# Side-chain swaps in a minibinder for ribonuclease P protein

The target is the ribonuclease P protein component of Rhodothermus marinus.

Target sequence: MRLLYRVVPRSEVGADVPVQVGFSAGRQARRAVVRNRIRRLLRETYRLHQHPLVELFRNRPDTLTLMILYRADPAVARECIRRDLPEALRRLTEQLKNTLLEG

Starting binder: SSLREVFRRAFGPPLDETRVLDADGRVYPAEEEDYDDVLLFPFVFHADAILPGLGEEERREAERFERELLERFGDFEFERQ

Structure prediction before any mutation:
């Protein structure tokens, strides 16, 4: 899993929301059906684990802009996403807590 | 609002402000190749930030580039909380 993220003022997002998230299947999945399945797996898993990130930004003047990328083998996407994305989101939450405390 | 506006607002600023958290849990500044699989790379240099200083030929090139990227990467999904 790779997470690309940036913290931006809410005025630049065009909405007063704590988090914006995008889901990418990467280049290894060449067929539209497979890409849609991977994005759906990413979205579903993210939604189950989103709350710590959302709470972290709820009362801030900025938005977390997040892109979630699955670049590995499409054949093992379900197992890999369900195993690795929750841990990546936990690590991101901890990283952002440290950054926001220092800033 | 358009798909372009959404991507611009998500990743409009320069790459040096974007971070990567990788599979090993390491964090580092994103590079242009980190956007290779996502539709947001061209929006770092979005036309609205660049076009005011361009001539007609350069503007046409930027518009062609944007159209090509939207055709190639139009399967991006976006969600707000």
């Amino acid at each position: 899993m790779r997470l690309l993220y940036r913290v931006v003022p809410r005025s630049e997002v065009g909405a007063d929301v704590p988090v914006q998230v995008g889901f990418s299947a990467g280049r290894q999945a060449r067929r539209a059906v497979v890409r849609n399945r991977i994005r759906r797996l990413l979205r579903e898993t993210y939604r189950l684990h989103q709350h710590p990130l959302v709470e972290l930004f709820r009362n801030r003047p900025d938005t977390l802009t997040l892109m979630i990328l699955y670049r590995a083998d499409p054949a093992v996407a379900r197992e890999c996403i369900r195993r690795d994305l929750p841990e990546a989101l936990r690590r991101l939450t901890e990283q952002l807590k440290n950054t926001l405390l220092e800033g | 609002s358009s798909l372009r506006e959404v991507f611009r607002r998500a990743f409009g600023p320069p790459l040096d402000e974007t971070r990567v958290l990788d599979a090993d849990g390491r964090v580092y500044p994103a590079e242009e190749e980190d956007y290779d699989d996502v539709l947001l790379f061209p929006f770092v240099f979005h036309a609205d930030a660049i076009l005011p200083g361009l001539g007609e030929e350069e503007r046409r090139e930027a518009e062609r580039f944007e159209r090509e990227l939207l055709e190639r990467f139009g399967d991006f999904e976006f969600e707000r909380q």

None of these binders was made or tested; all structures and binding effects are predictions.

## 1. Val27Asp/Glu77Leu

Binder Val27, in strand 2, rests against target Gln95. Glu77, in strand 3, pairs backbones with target Phe23 and forms a salt bridge with target Arg43. Predicted affinity falls below that of the starting design, which is retained. The variant cannot be placed reliably, so losing the bridge and charging a nonpolar contact are only possible causes.

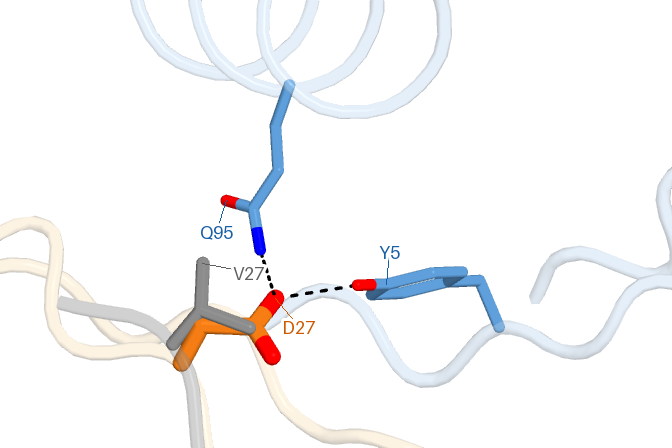
Val27Asp, with the old side chain gray, the new one orange, and target Tyr5 and Gln95 blue. These views use one predicted model apiece and draw its polar contacts as dashes; the text counts only contacts that most of the models share.

## 2. Glu17Gln/Asp22Glu/Asp75Glu

Binder Glu17 (helix 1) bridges to target Arg6, Asp22 (strand 1) grazes target Met1 and Arg2, and loop Asp75 bridges to target Arg35 and Arg39. The predicted interface is about as good as before, and the starting design stays. Gln17 hydrogen-bonds to Arg6, Glu22 gains a bridge to Arg2, and Glu75 loses both bridges; these changes may offset one another.

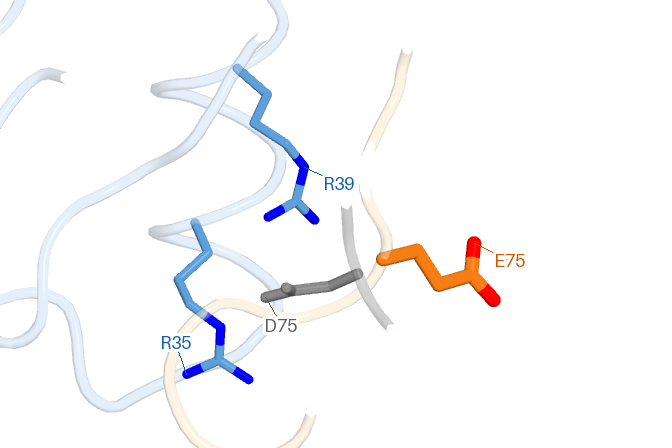
Asp75Glu with target Arg35 and Arg39.

## 3. Arg19Gln/Glu77Phe

Binder Arg19, in strand 1, lies against target Tyr5 and pairs with its backbone, while Glu77 bridges to target Arg43. The variant is predicted to bind less strongly than the starting design and is dropped. Again no dependable pose emerges. Both hydrophobic replacements of Glu77 suggest that its charge matters, though neither was tried alone.

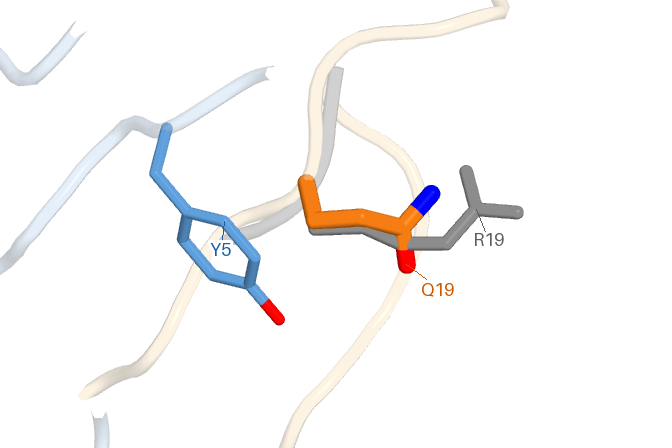
Arg19Gln with target Tyr5.

## 4. Pro14Ala/Phe65Leu

Neither binder Pro14 (helix 1) nor Phe65 (helix 3) has a lasting target contact. On this prediction, the swaps strengthen binding, giving the best design so far. Ala14 just reaches target Arg6, and Leu65 stays clear. Contacts explain little, although removing proline may steady the helix.

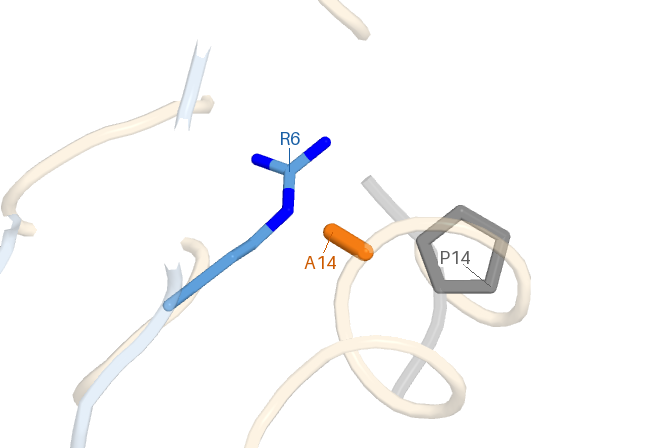
Pro14Ala with target Arg6.

## 5. Val27Ile/Phe76Pro

Binder Val27 touches target Gln95, and loop Phe76 leans on target Ser24. Placed in the best design so far, these swaps shift predicted binding favorably and are kept. Ile27 retains Gln95, while Pro76 brushes target Phe23 and Met67. Proline may stiffen the approach to strand 3, where binder Glu79 now rests against target Val21.

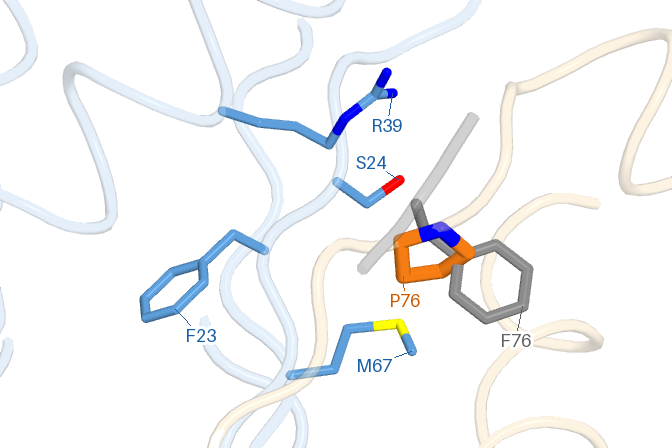
Phe76Pro with target Phe23, Ser24, Arg39 and Met67.

## 6. Glu33Asp/Phe78Tyr

Binder Glu33 (helix 2) bridges to target Arg2 and Arg71; Phe78 (strand 3) skims target Val21 and Gly22. Predicted affinity holds roughly steady, and design 5 stays. The shorter Asp33 preserves both bridges and Tyr78 remains marginal, which probably explains the similarity.

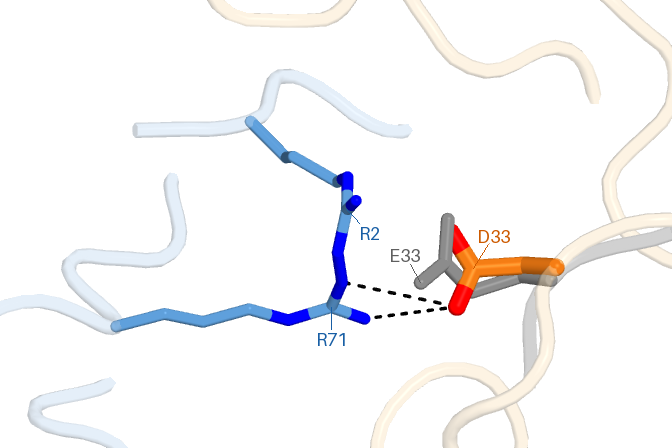
Glu33Asp with target Arg2 and Arg71.

## 7. Tyr35Leu/Leu39Val/Gln81Asn

Binder Tyr35 and Leu39, in helix 2, make no consistent target contact. Terminal Gln81 pairs backbones with target Val19 and touches target Gln50 and Val54. The modelled interface is far poorer than that of design 5, which stays. The binder shifts, and Asn81 loses its pairing, ending up near target Arg30. Smaller helix side chains may weaken the binder's own packing, but no swap is isolated.

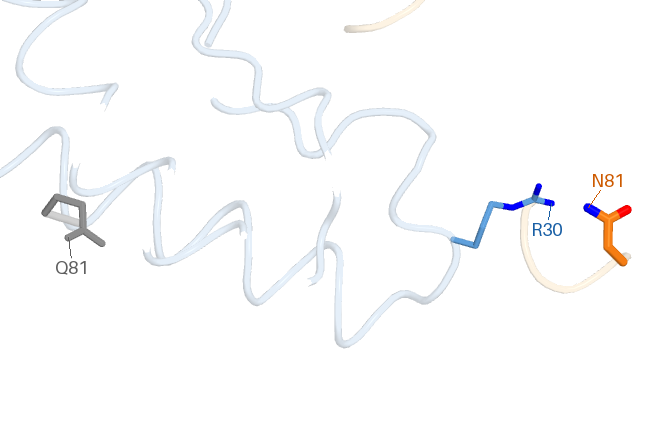
Gln81Asn with target Arg30, the old binder laid onto the new pose.

## 8. Phe73Tyr/Phe78Val

Binder Phe73 (helix 3) lies against target Arg27, while Phe78 has only glancing contacts. The variant is predicted to bind more strongly and becomes the best design so far. Tyr73 adds contact with target Gly26 and a backbone hydrogen bond to target Arg39. Val78 meets target Gln20, and binder Pro76 pairs backbones with target Phe23. Valine's preference for strands may help extend this pairing.

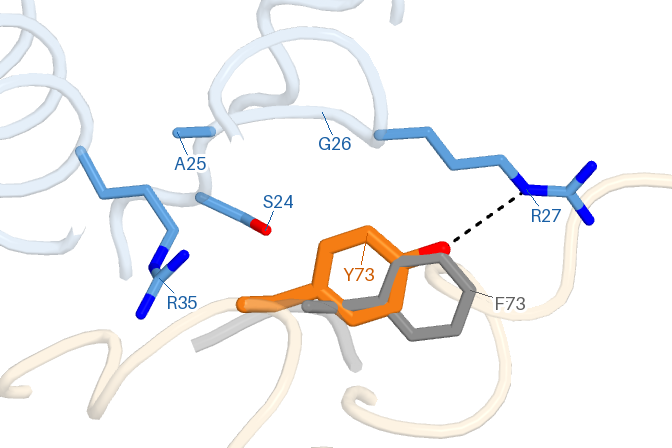
Phe73Tyr with target Ser24, Ala25, Gly26, Arg27 and Arg35.

## 9. Glu17Trp/Asp37Gly

Binder Glu17 bridges to target Arg6, and Asp37 (helix 2) to target Arg71. These swaps are predicted to make binding much weaker, so design 8 stays. The pose is too uncertain to assign contacts. Removing two acids facing a basic surface, and putting flexible glycine in a helix, are plausible costs.

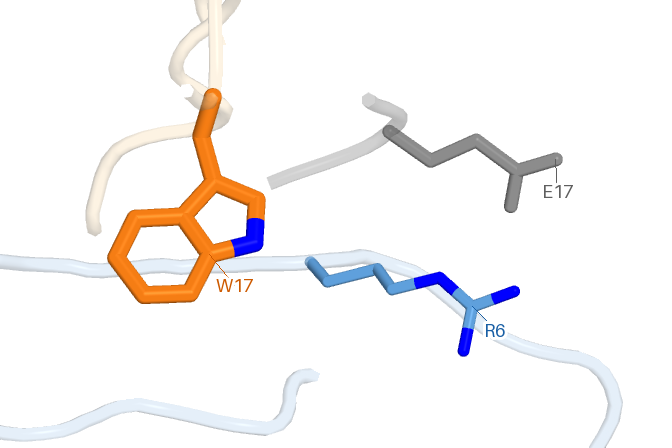
Glu17Trp with target Arg6, the variant laid onto the earlier design's pose.

## 10. Glu33Tyr/Phe41Met/Tyr73Val

Binder Glu33 bridges to target Arg2 and Arg71, and Tyr73 covers target Gly26 and Arg27. Phe41, in helix 2, spans target Leu4, Tyr5, Arg6, Thr65, Leu66 and Met67. Introduced into design 8, the swaps shift predicted binding unfavorably and are discarded. Tyr33 trades bridges for packing, Met41 loses Arg6 and Leu66, and Val73 makes only light contact. Each could contribute.

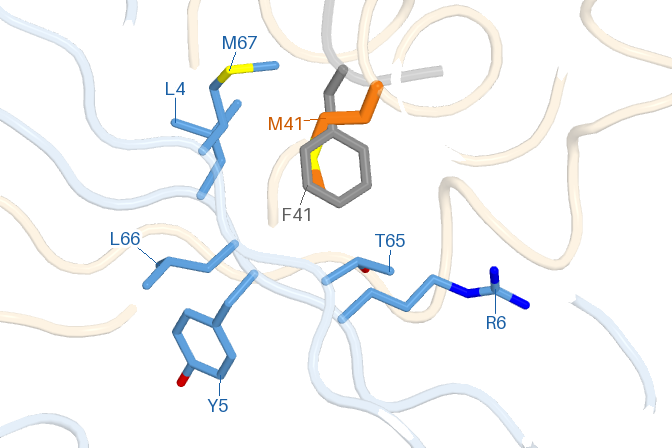
Phe41Met with target Leu4, Tyr5, Arg6, Thr65, Leu66 and Met67.

## 11. Phe41Trp/Gly74Glu/Val78Met

Binder Phe41 lies across the target's sheet, loop Gly74 grazes target Arg35 and Arg39, and Val78 touches target Gln20. Predicted affinity drops sharply, leaving design 8 in place. Glu74 gains a bridge to Arg35, but Met78 loses Gln20 and Trp41 loses target Arg6 and Leu66. The larger ring may fit poorly, or the loop may need glycine's flexibility.

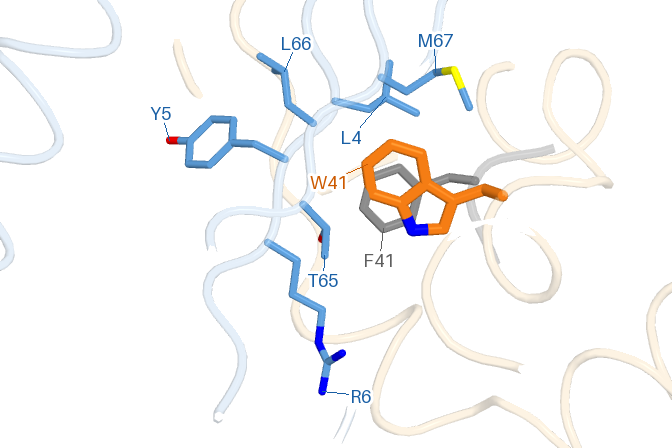
Phe41Trp with target Leu4, Tyr5, Arg6, Thr65, Leu66 and Met67.

## 12. Ala14Leu/Phe41Tyr

Binder Ala14 lightly meets target Arg6, which Phe41 also contacts within its broad patch. The computed interface is worse than that of design 8, which stays. Leu14 sits against Arg6, but Tyr41 keeps only target Thr65, now with a hydrogen bond. Accommodating the hydroxyl may pull the ring out of position.

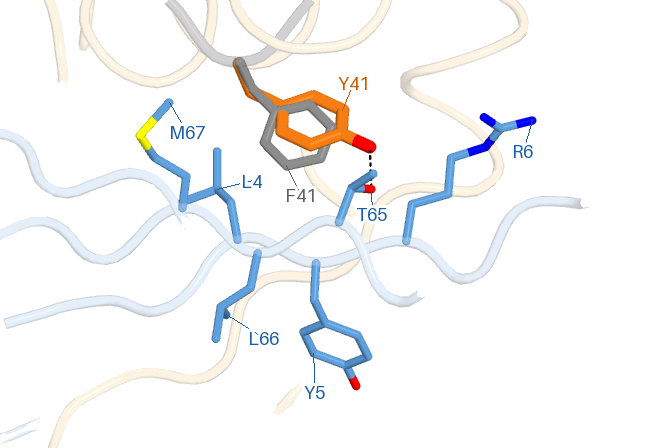
Phe41Tyr with target Leu4, Tyr5, Arg6, Thr65, Leu66 and Met67.

## 13. Pro42Leu/Glu79Arg/Gln81Asn

Binder Pro42 (helix 2) has no stable target contact. In strand 3, Glu79 pairs with target Val21 and bridges to target Arg43 and Arg47, while Gln81 pairs with target Val19. Binding is predicted to be stronger, making this the best design so far. Both backbone pairings survive, Asn81 hydrogen-bonds to target Gln50, and Leu42 brushes target Arg6. Arg79 loses the bridges and brings like charge near Arg43, a cost that removing a helical proline may outweigh. Gln81Asn alone evidently need not cause the shift seen in design 7.

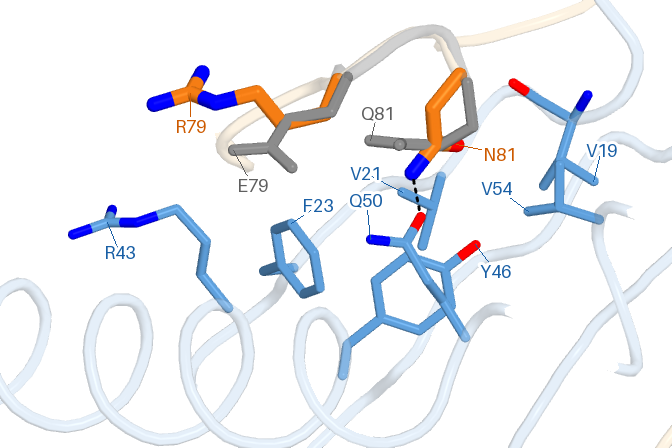
Glu79Arg/Gln81Asn with target Val19, Val21, Phe23, Arg43, Tyr46, Gln50 and Val54.

## 14. Gly25Leu/Ile27Thr/Phe45Pro

In binder strand 2, Gly25 makes a backbone hydrogen bond to target Arg91, and Ile27 touches Arg91 and target Gln95. Phe45 (helix 2) covers target Gln20 to Gly22 and Thr65 to Met67. On this prediction, binding becomes far weaker, and design 13 stays. Leu25 adds packing and Thr27 hydrogen-bonds to Gln95, but Pro45 only grazes Met67. Proline probably both vacates the aromatic patch and disturbs the helix.

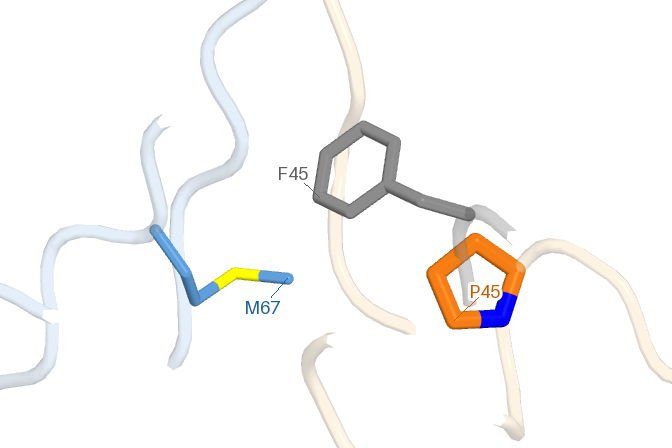
Phe45Pro with target Met67, the old binder laid onto the new pose.

## 15. Arg19Lys/Phe45Ile

Binder Arg19 pairs with target Tyr5, and Phe45 stretches across neighboring target strands. In design 13, these swaps reduce predicted binding and are not kept. Lys19 preserves the Tyr5 contacts, whereas Ile45 retains only target Gln20 and Thr65. The missing flat ring is the likelier cause.

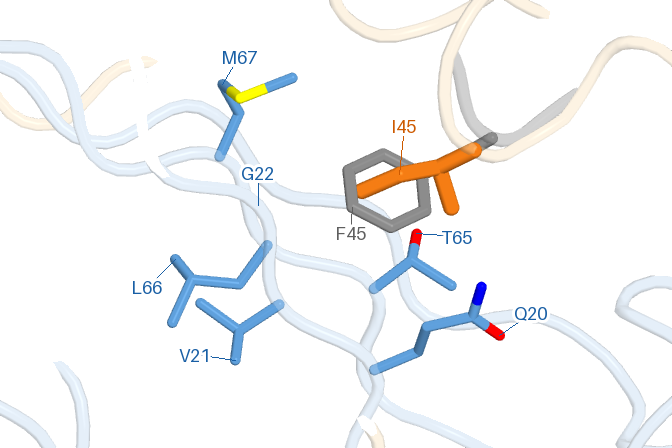
Phe45Ile with target Gln20, Val21, Gly22, Thr65, Leu66 and Met67.

## 16. Val38Ala/Val44Thr/Asp75Val

In binder helix 2, Val38 touches target Leu4 and Val44 touches target Met67; Asp75 makes a backbone hydrogen bond to target Arg39. Predicted affinity rises over design 13, and the swaps are kept. Thr44 retains Met67, while Ala38 and Val75 only skim their partners. The contacts do not explain the gain.

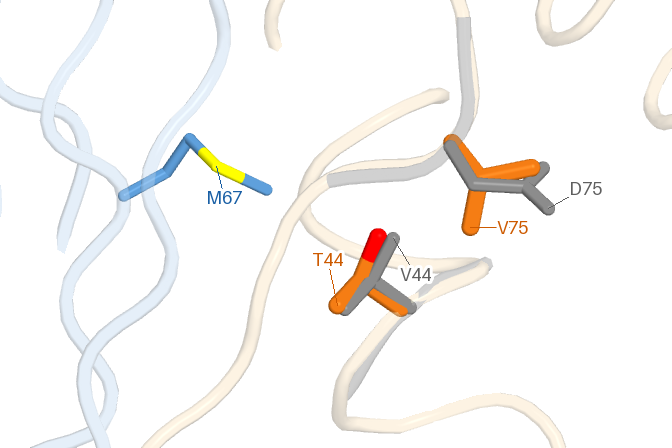
Val44Thr/Asp75Val with target Met67.

## What the predictions favor

Design 16 is the best overall, with a confidently modelled interface and far better predicted binding than the start. It combines the swaps of designs 4, 5, 8, 13 and 16.

Final binder: SSLREVFRRAFGPALDETRVLDADGRIYPAEEEDYDDALLFLFTFHADAILPGLGEEERREAERLERELLERYGVPEVRRN

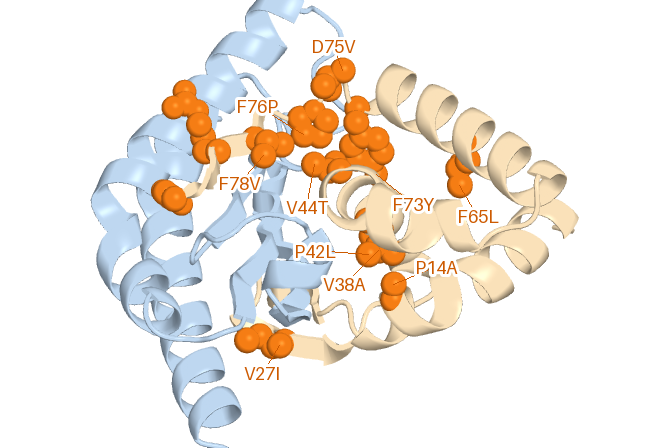
The final complex, with the target pale blue, the binder pale orange, and side chains that differ from the start as orange spheres.

The predictions favor a binder that pairs with two target strand edges and lays a helix across the sheet. Binder positions 19, 21 and 23 make backbone bonds to target Tyr5, Leu3 and Met1; positions 77, 79 and 81 do so with target Phe23, Val21 and Val19. The helix is best served by phenylalanine at 41 and 45, since every replacement tried covers less of the target.

Around this core, the favored binder has acids at 17, 34, 36, 37 and 77, facing target Arg6, Arg2, Arg27, Arg71 and Arg43. Not every acid is needed: Gln17 is tolerated, and the final design has neutral Val75 and basic Arg79. It also has nonpolar Leu21 and Ile27 against the target helix bearing Arg91, aromatic Tyr73 over target Gly26 and Arg27, and strand-forming Val78.

The predictions argue against replacing either central phenylalanine, putting glycine or proline into helix 2, or making position 77 hydrophobic. Because swaps always came in groups, these single-position preferences remain inferences.